Q: The target is the FAD-binding FR-type domain of NADH-cytochrome b5 reductase 2 from Pyricularia oryzae.

Target sequence: KGFVSLQLDDVEVVNHNTKRLRFKLPEDDMVSGLHVASALLTKFKPEGAEKPVLRPYTPISDEDQKGYLDLIVKKYEGGPMSTHIHELVPGQKLDFKGPLPKYEWS

Starting nanobody sequence: QWQLVESGGGLVQAGGSLRLSCTASGFTYRIVPLGWYRQTAGNEREWVAAITSGGRTDYADSVKGRFTISRDNAKNTVYLQMNSLKPEDTAVYYCAAVVERPIAQKGPSVYWGQGTPVTVSS

Here is the predicted structure of the unmutated complex.
């Protein structure tokens, strides 16, 4: 399916509705291989829901950054993924699907 | 001076219960959801439970159905009720808070308590 669970390592609160979230990549020396314009698909299935919520986010990490993947996420009222992401604490995980095979995850 | 203080740890037999408390004081910014973590010797700290500002809770699989996190906002206190304790639950338990601070102020966003040891004997 192509989804990888990444663990949230750190959270920085930017303002009242915006957070910077740092997710740990599977290997400490791994780079995401993404440039600024690339998007990743996030997935989360709310308890009791029939279907998962899927939303794209563009990382702010430099593509040569090692070990981490950073997002800046603004919370939108009624936005199920942005709300879910804002409720995450370090140690919890979020599922990501990388771009198509231009970049290797292994 | 920001301070998170855990209490309620101790020695208990398997099958027993403990209630941990974490009290926050000295915070001048909004506190974003607190949670509980635990750490055994030689291992990384592991997440145990989380509670959002709206009161929604979530748990690590290893503790679901046995642990309950709750919150008393008037006392700036978060609780972890631990039931049906197992020897595998032996650890130092830490509470954590994420602090909302202005972007111009540097510092960690996650603030940790000193920890309260829990020992569950077989």
């Amino acid at each position: 399916k192509g989804f990888v669970s990444l663990q949230l390592d750190d959270v920085e609160v930017v303002n009242h509705n915006t957070k910077r979230l740092r997710f740990k990549l599977p290997e400490d020396d791994m780079v995401s291989g993404l440039h600024v314009a690339s998007a990743l698909l996030t997935k989360f299935k709310p308890e009791g829901a029939e279907k998962p919520v899927l939303r794209p986010y563009t990382p702010i990490s430099d593509e040569d950054q090692k070990g981490y993947l950073d997002l800046i996420v603004k919370k939108y009222e009624g936005g199920p993924m942005s709300t879910h992401i804002h409720e995450l604490v370090p140690g919890q995980k979020l599922d990501f699907k990388g771009p198509l095979p231009k970049y290797e995850w292994s | 001076q920001w301070q998170l203080v855990e209490s309620g740890g101790g020695l208990v037999q398997a099958g027993g219960s403990l209630r941990l408390s974490c009290t926050a004081s000295g915070f001048t910014y909004r506190i974003v959801p607190l949670g509980w973590y635990r750490q055994t010797a030689g291992n990384e700290r592991e997440w145990v439970a989380a509670i959002t500002s709206g009161g929604r809770t979530d748990y690590a699989d290893s503790v679901k159905g046995r642990f309950t996190i709750s919150r008393d906002n008037a006392k700036n206190t978060v609780y972890l009720q631990m039931n049906s304790l197992k020897p595998e639950d032996t650890a130092v338990y830490y509470c954590a808070a994420v602090v909302e601070r202005p972007i111009a102020q540097k510092g960690p966003s996650v603030y940790w308590g000193q920890g309260t040891p829990v020992t569950v004997s077989s």

A: All structures and binding effects here are predicted, not measured.

Q: Numbering sequentially along each chain, the first trial is Arg101His, at a binder CDR3 position with no stable target contact. What is your best estimate: does it strengthen, weaken or preserve binding?

A: Weakens it, by this estimate. The variant has no reliable bound pose, and the contacts don't explain why. The start remains the current lead.

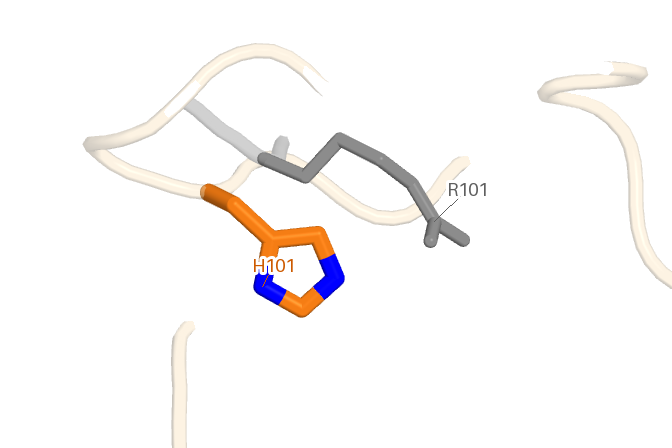
Arg101His overlaid on the earlier pose, with the old side chain gray and the new one orange; target residues, blue elsewhere, are too distant to draw. Throughout, dashed lines are the polar contacts of just the one model drawn; a bond that most other predictions lack is treated as absent in the text.

Q: Binder Asp58, in CDR2, hydrogen-bonds to target Gln92. Does Asp58Tyr favour or disfavour binding?

A: It disfavours predicted binding, and the binder's placement becomes uncertain. A bulky ring probably cannot reproduce the short aspartate's hydrogen bond.

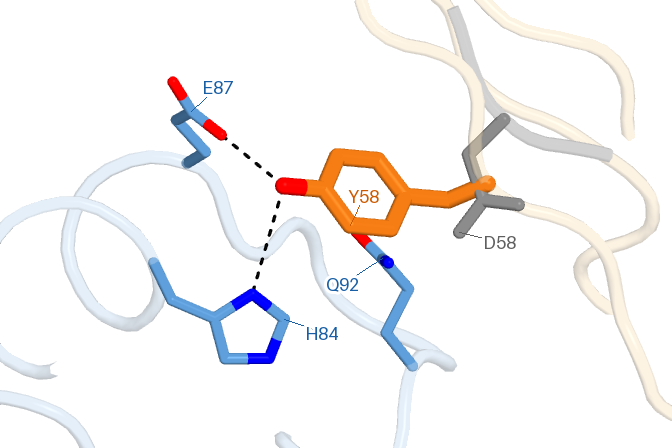
Asp58Tyr with target His84, Glu87 and Gln92.

Q: Binder Glu100, in CDR3, rests against target Val13. Tell me what Glu100Arg does to affinity.

A: Lowers it sharply in the prediction, leaving no dependable pose. A longer side chain of opposite charge may suit this spot poorly.

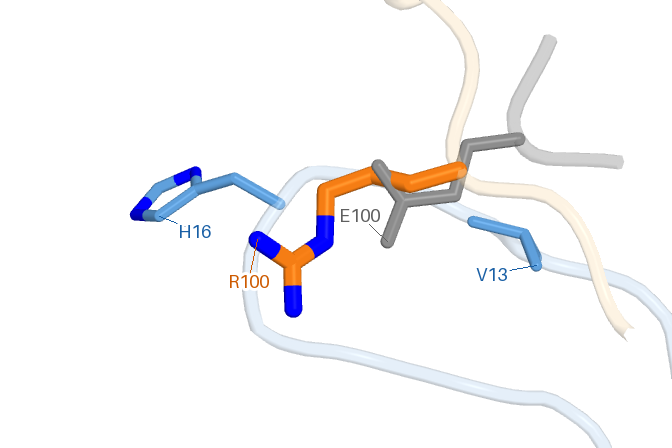
Glu100Arg with target Val13 and His16.

Q: Glu100Leu changes the same neighbour of target Val13. Would you estimate stronger, weaker or preserved binding?

A: Weaker, by this estimate, with no well-defined complex. Leucine can pack against valine, so hydrophobic contact alone seems not to replace glutamate in this design.

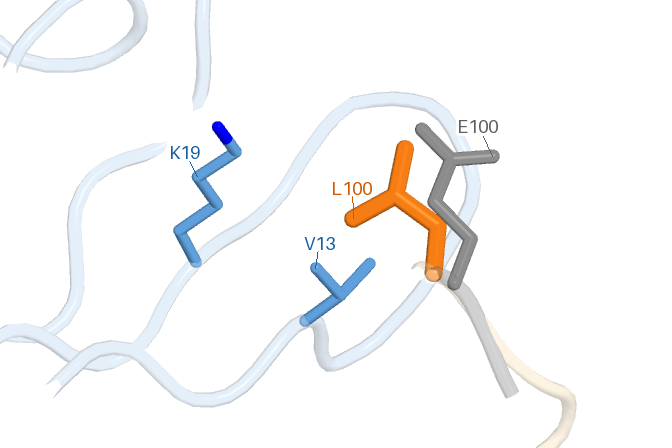
Glu100Leu overlaid on the earlier pose, with target Val13 and Lys19.

Q: Binder Ser109, in CDR3, lies against target Glu12. Comment on whether Ser109Lys favours binding.

A: It disfavours modelled binding, and no convincing pose emerges. Lysine could in principle pair with the glutamate, but may be too long for the space serine occupies.

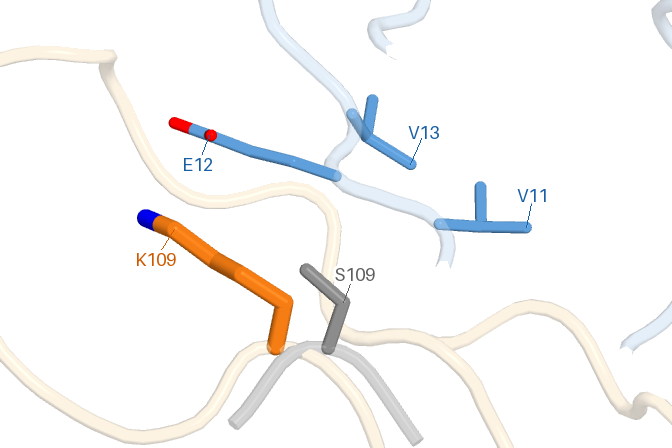
Ser109Lys with target Val11, Glu12 and Val13.

Q: Binder Val110, also in CDR3, only grazes target Asp10 and Pro90. What does Val110Asn do to affinity?

A: Lowers it, as computed, and the pose is uncertain. Such faint contacts explain little, though the branched valine may help hold the loop's shape.

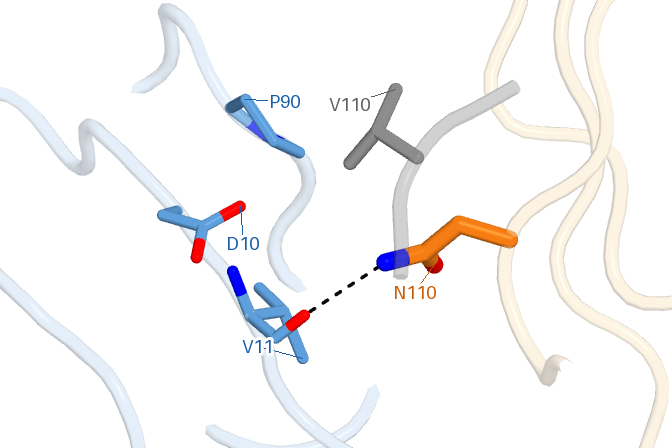
Val110Asn with target Asp10, Val11 and Pro90.

Q: Glu100Met and Ser109Phe together replace the binder residues against target Val13 and Glu12, respectively. What is your estimate for binding?

A: Much weaker, by this estimate, with no trustworthy placement. Losing the charge or crowding the target strand could be responsible, but the two mutations' effects can't be separated.

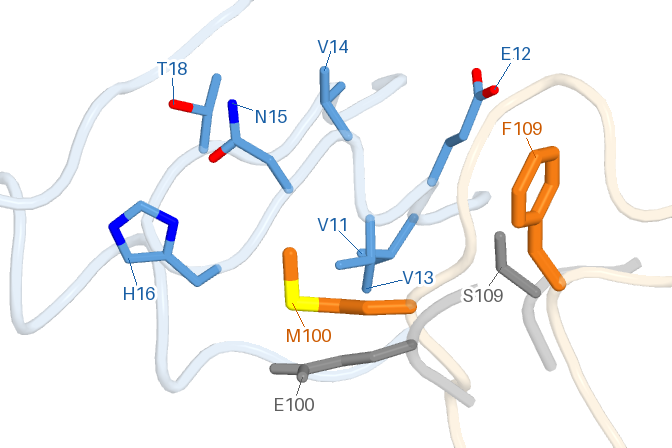
Glu100Met and Ser109Phe overlaid on the earlier pose, with target residues including Glu12, Val13 and His16.

Q: Back at the binder's hydrogen bond to target Gln92, does Asp58Gln favour or disfavour binding?

A: It strongly disfavours predicted binding, and the complex is unresolved. Glutamine can hydrogen-bond, but its extra length and missing charge probably make it a poor substitute.

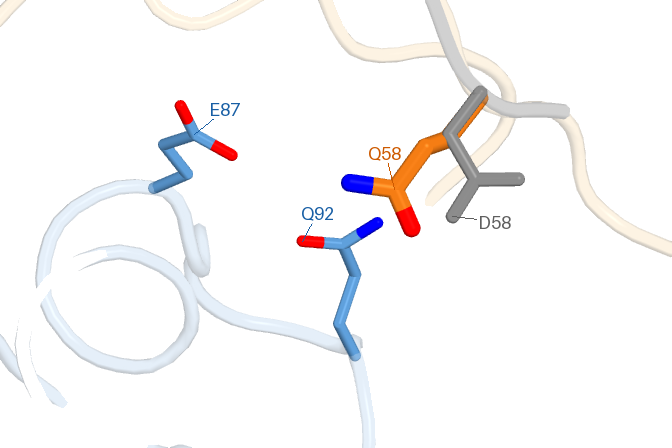
Asp58Gln with target Glu87 and Gln92.

Q: Asp58Asn puts a similarly sized amide at that contact with target Gln92. Tell me its effect on affinity.

A: It lowers computed affinity, again without a reliable pose. Since the size hardly changes, the carboxylate itself seems to matter. The start is still the current lead.

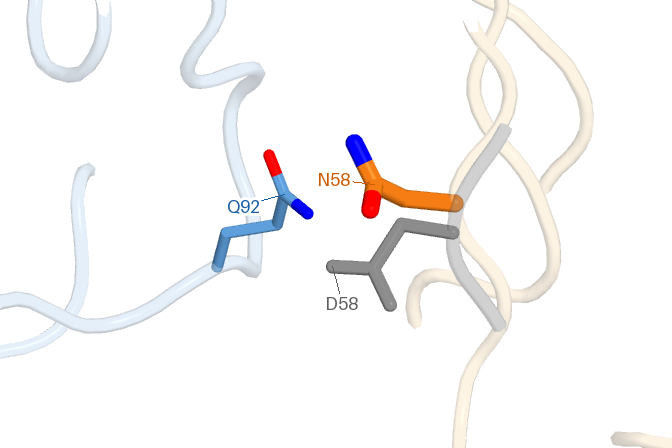
Asp58Asn with target Gln92.

Q: Binder Thr52 in CDR2 sits against target Glu87, and binder Ile103 in CDR3 brushes target Val14. Do Thr52Lys and Ile103Phe together strengthen, weaken or preserve binding?

A: They strengthen it, by this estimate, and both enter the current lead. Lys52 keeps the packing and hydrogen-bonds to target Gln92 and the backbone of target Glu87. Phe103 still only brushes Val14, while binder Ser109 replaces Glu100 against target Val13. The new bonds might help, but neither mutation can be credited alone.

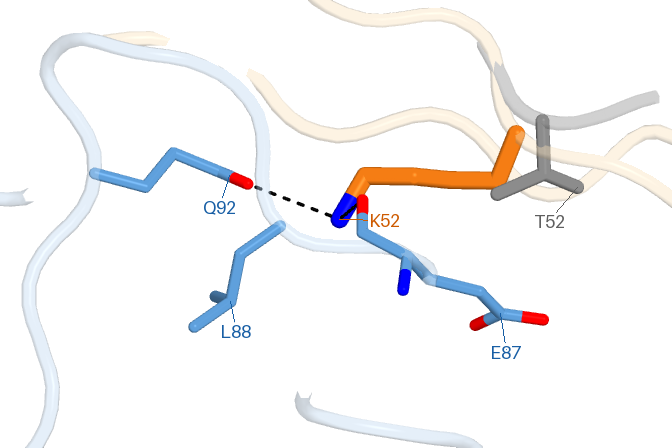
Thr52Lys with target Glu87, Leu88 and Gln92.

Q: In this lead, binder Asp58 still hydrogen-bonds to target Gln92. Comment on whether Asp58Thr favours binding.

A: It heavily disfavours modelled binding, and the binder finds no clear placement. Like tyrosine, glutamine and asparagine, threonine lacks the carboxylate this position appears to need.

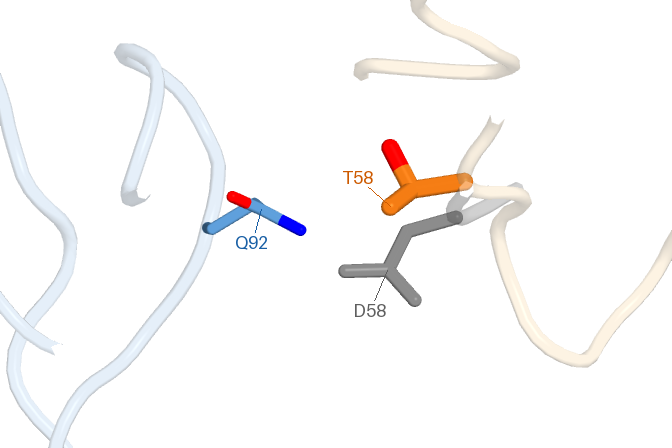
Asp58Thr with target Gln92.

Q: Binder Leu34, in CDR1, packs against target Val89. What does Leu34Met do to affinity?

A: Raises it in the prediction, so Met34 joins the current lead. It only skims Val89, but binder Ser53 gains a backbone hydrogen bond to target Glu87, and binder Val98 and Glu100 meet target Val11 and Val13, respectively. Binder Trp47 and Ala50 lose their packing against Val89, and binder Arg56 loses its salt bridge to Glu87. Flexible methionine may let the surrounding loops settle better.

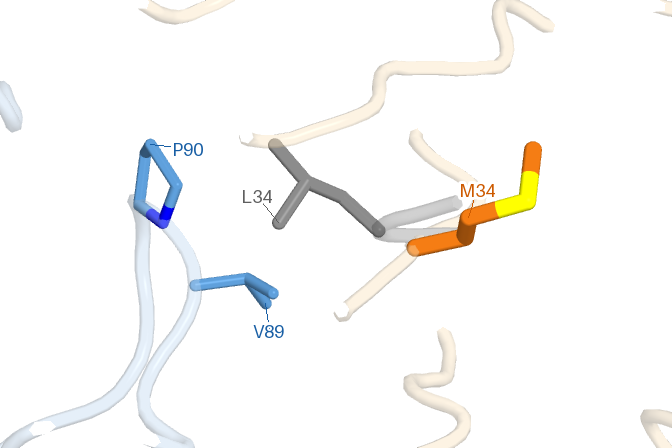
Leu34Met with target Val89 and Pro90.

Q: In the binder's CDR3, Val99 lightly touches target Val13 and Glu100 packs against it. Would you estimate that Val99Gln with Glu100Phe strengthens, weakens or preserves binding?

A: Weakens it greatly, by this estimate, and the binder shifts. Gln99 has no lasting contact, while Phe100 lies against target Val11 and Pro90. Binder Lys52 and Val98 reach target Val89, and binder Arg101 forms a salt bridge with target Asp10. However, binder Tyr37 loses its packing against Pro90, and binder Ser53 its hydrogen bonds to target Glu87. Those losses probably outweigh the gains.

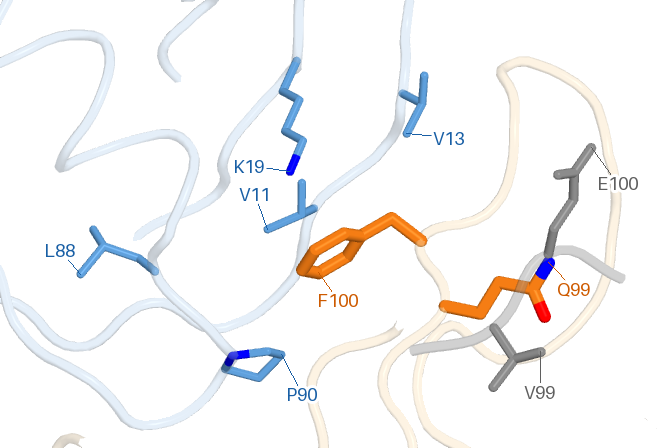
Val99Gln and Glu100Phe, with the earlier binder overlaid on the new pose, near target Val11, Val13 and Pro90.

Q: Binder Ala50, in CDR2, now just grazes target Val89 and Gln92. Does Ala50Ile favour or disfavour binding?

A: It disfavours predicted binding. In a shifted pose, binder Ile50 and Val98 press against Val89, and binder Arg56 and Glu100 form salt bridges with target Glu87 and Lys19, respectively. But binder Lys52 loses its Glu87 packing and its bond to Gln92, and binder Ser53 loses its backbone bond to Glu87. The added bulk seems to push CDR2 out of place.

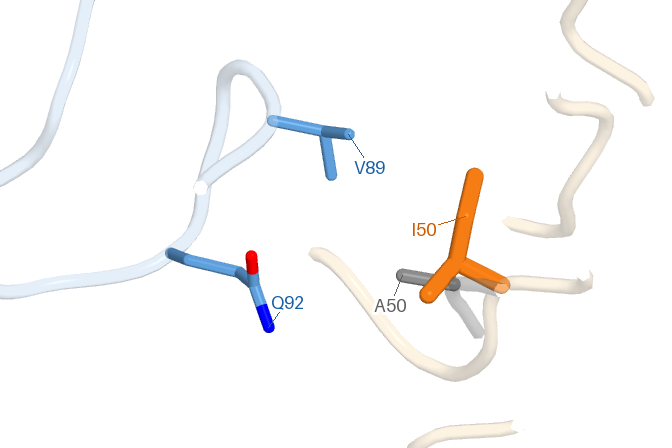
Ala50Ile with target Val89 and Gln92.

Q: Binder Lys52 packs against target Glu87 and hydrogen-bonds to its backbone and to target Gln92. Tell me what Lys52Thr, a return to the starting residue, does to affinity.

A: Raises it, as computed, making this the current lead, with Met34 and Phe103 retained. Thr52 keeps only the Glu87 packing, while binder Ala50 settles against Gln92 and binder Val98 against target Val89. A closer fit may be worth more than lysine's bonds. This hints that Phe103 helped in the earlier pair, although Met34 has since changed the setting.

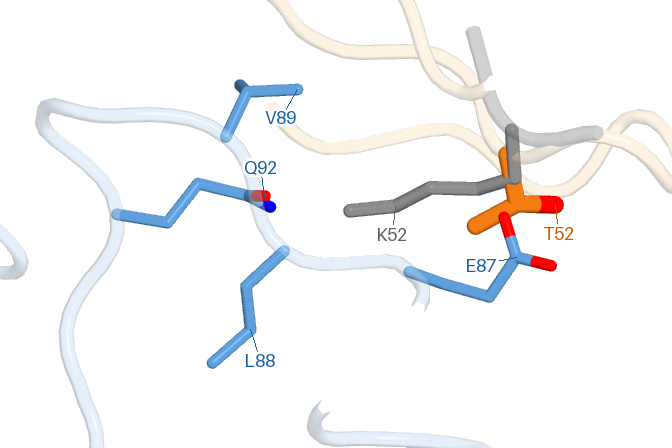
Lys52Thr with target Glu87, Leu88, Val89 and Gln92.

Q: Binder Lys106 in CDR3 has no persistent contact, while binder Ser109 lies along target Glu12 and Val13 and hydrogen-bonds to the latter's backbone. What is your estimate for Lys106Arg with Ser109Asp?

A: Weaker binding, by this estimate. Arg106 makes no stable contact, Asp109 keeps serine's contacts, and binder Glu100 gains a salt bridge to target Lys19. Those contacts don't explain the decline. Repulsion between Asp109 and target Glu12 is plausible, but neither mutation is tested alone.

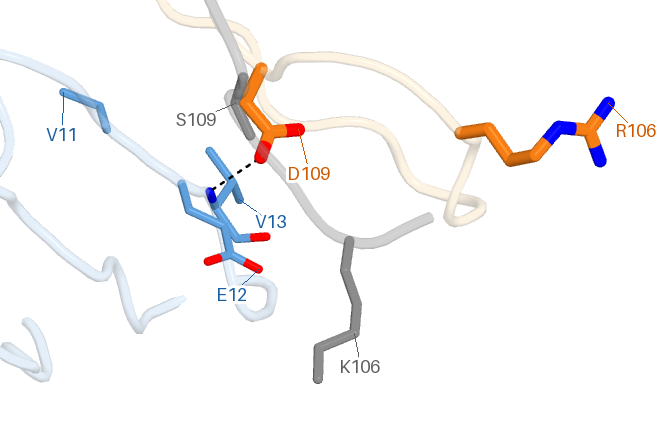
Lys106Arg and Ser109Asp with target Val11, Glu12 and Val13.

Q: In the current lead, neither Arg30 in CDR1 nor Glu100 touches the target consistently. Comment on whether Arg30Gln with Glu100Leu favours or disfavours binding.

A: It does neither: predicted binding is about the same, and the pair is not kept. Gln30 has no stable contact, and Leu100 only skims target Val13, Asn15 and His16. Leucine may cost less than before because the glutamate it replaces is no longer engaged, though Gln30 could also compensate.

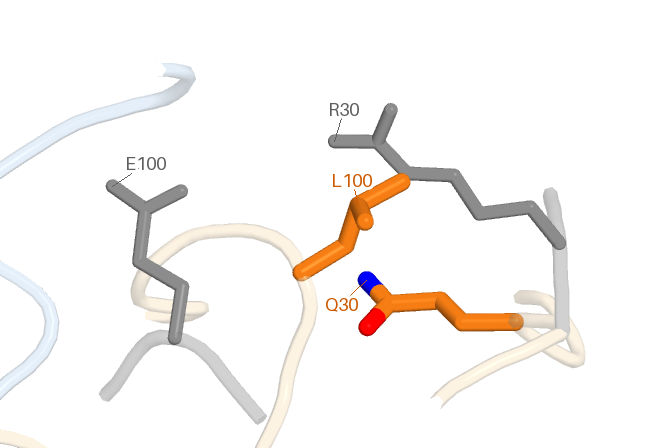
Arg30Gln and Glu100Leu, with the earlier binder overlaid on the new pose and no target residue near enough to draw.

Q: Ser109Gln changes the binder serine that lies against target Glu12 and Val13 and bonds to the backbone there. Does it strengthen, weaken or preserve binding?

A: Weakens it, by this estimate. Gln109 still meets Val13 but loses the Glu12 contact and the hydrogen bond. A longer side chain probably keeps the loop from lying close to the strand.

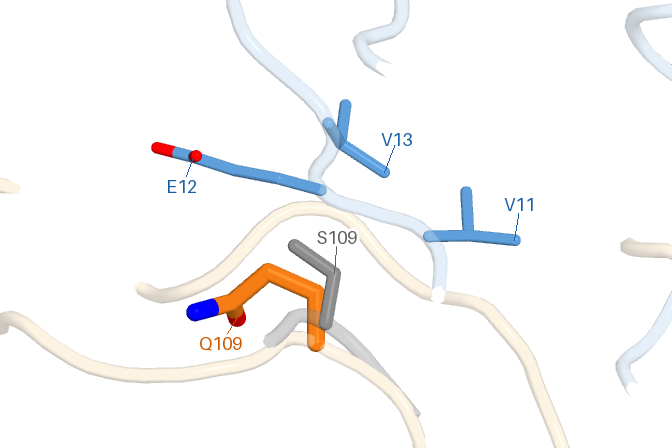
Ser109Gln with target Val11, Glu12 and Val13.

Q: With binder Glu100 making no regular target contact, what does Glu100Trp do to affinity?

A: Lowers it greatly in the prediction, leaving no credible pose. No lost glutamate contact explains this, but the large ring may crowd the interface or distort CDR3.

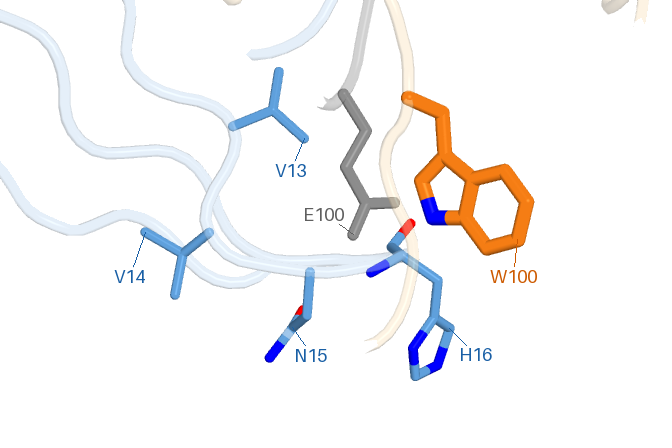
Glu100Trp with target Val13, Val14, Asn15 and His16.

Q: Which design comes out best overall?

A: The one carrying Leu34Met and Ile103Phe, with threonine restored at position 52. Its predicted binding is far better than the start's, and its interface is modelled with confidence.

Its sequence is: QWQLVESGGGLVQAGGSLRLSCTASGFTYRIVPMGWYRQTAGNEREWVAAITSGGRTDYADSVKGRFTISRDNAKNTVYLQMNSLKPEDTAVYYCAAVVERPFAQKGPSVYWGQGTPVTVSS

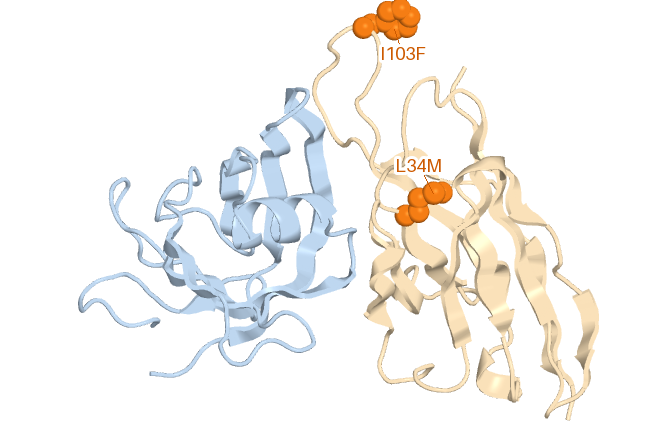
The final complex, with the target pale blue, the binder pale orange, and binder Met34 and Phe103 as orange spheres.

Q: What does this target want from a binder?

A: The predictions favour a close fit to two patches. The first runs from target Glu87 to Gln92. In the binder's framework, Tyr37 packs against target Pro90 and hydrogen-bonds to its backbone, while Trp47 covers target Gly91 and Gln92. Binder Pro33 and Thr52 rest against Glu87, binder Ser53 hydrogen-bonds to it, and binder Val98 meets target Val89. Among the positions varied here, the predictions prefer small alanine at 50, compact threonine at 52 and especially aspartate at 58, bonded to Gln92.

The second patch is the target strand at Glu12 and Val13, where a small, neutral serine at binder position 109 fits best. Methionine at 34 is favoured and phenylalanine at 103 is retained, though neither makes much direct contact.

The predictions argue against replacing binder Asp58, enlarging Ala50 or Ser109, or putting arginine or a large aromatic at 100. They also caution against treating Arg101 and Val110 as free to change, and against adding contacts at the cost of CDR2's fit around target Glu87.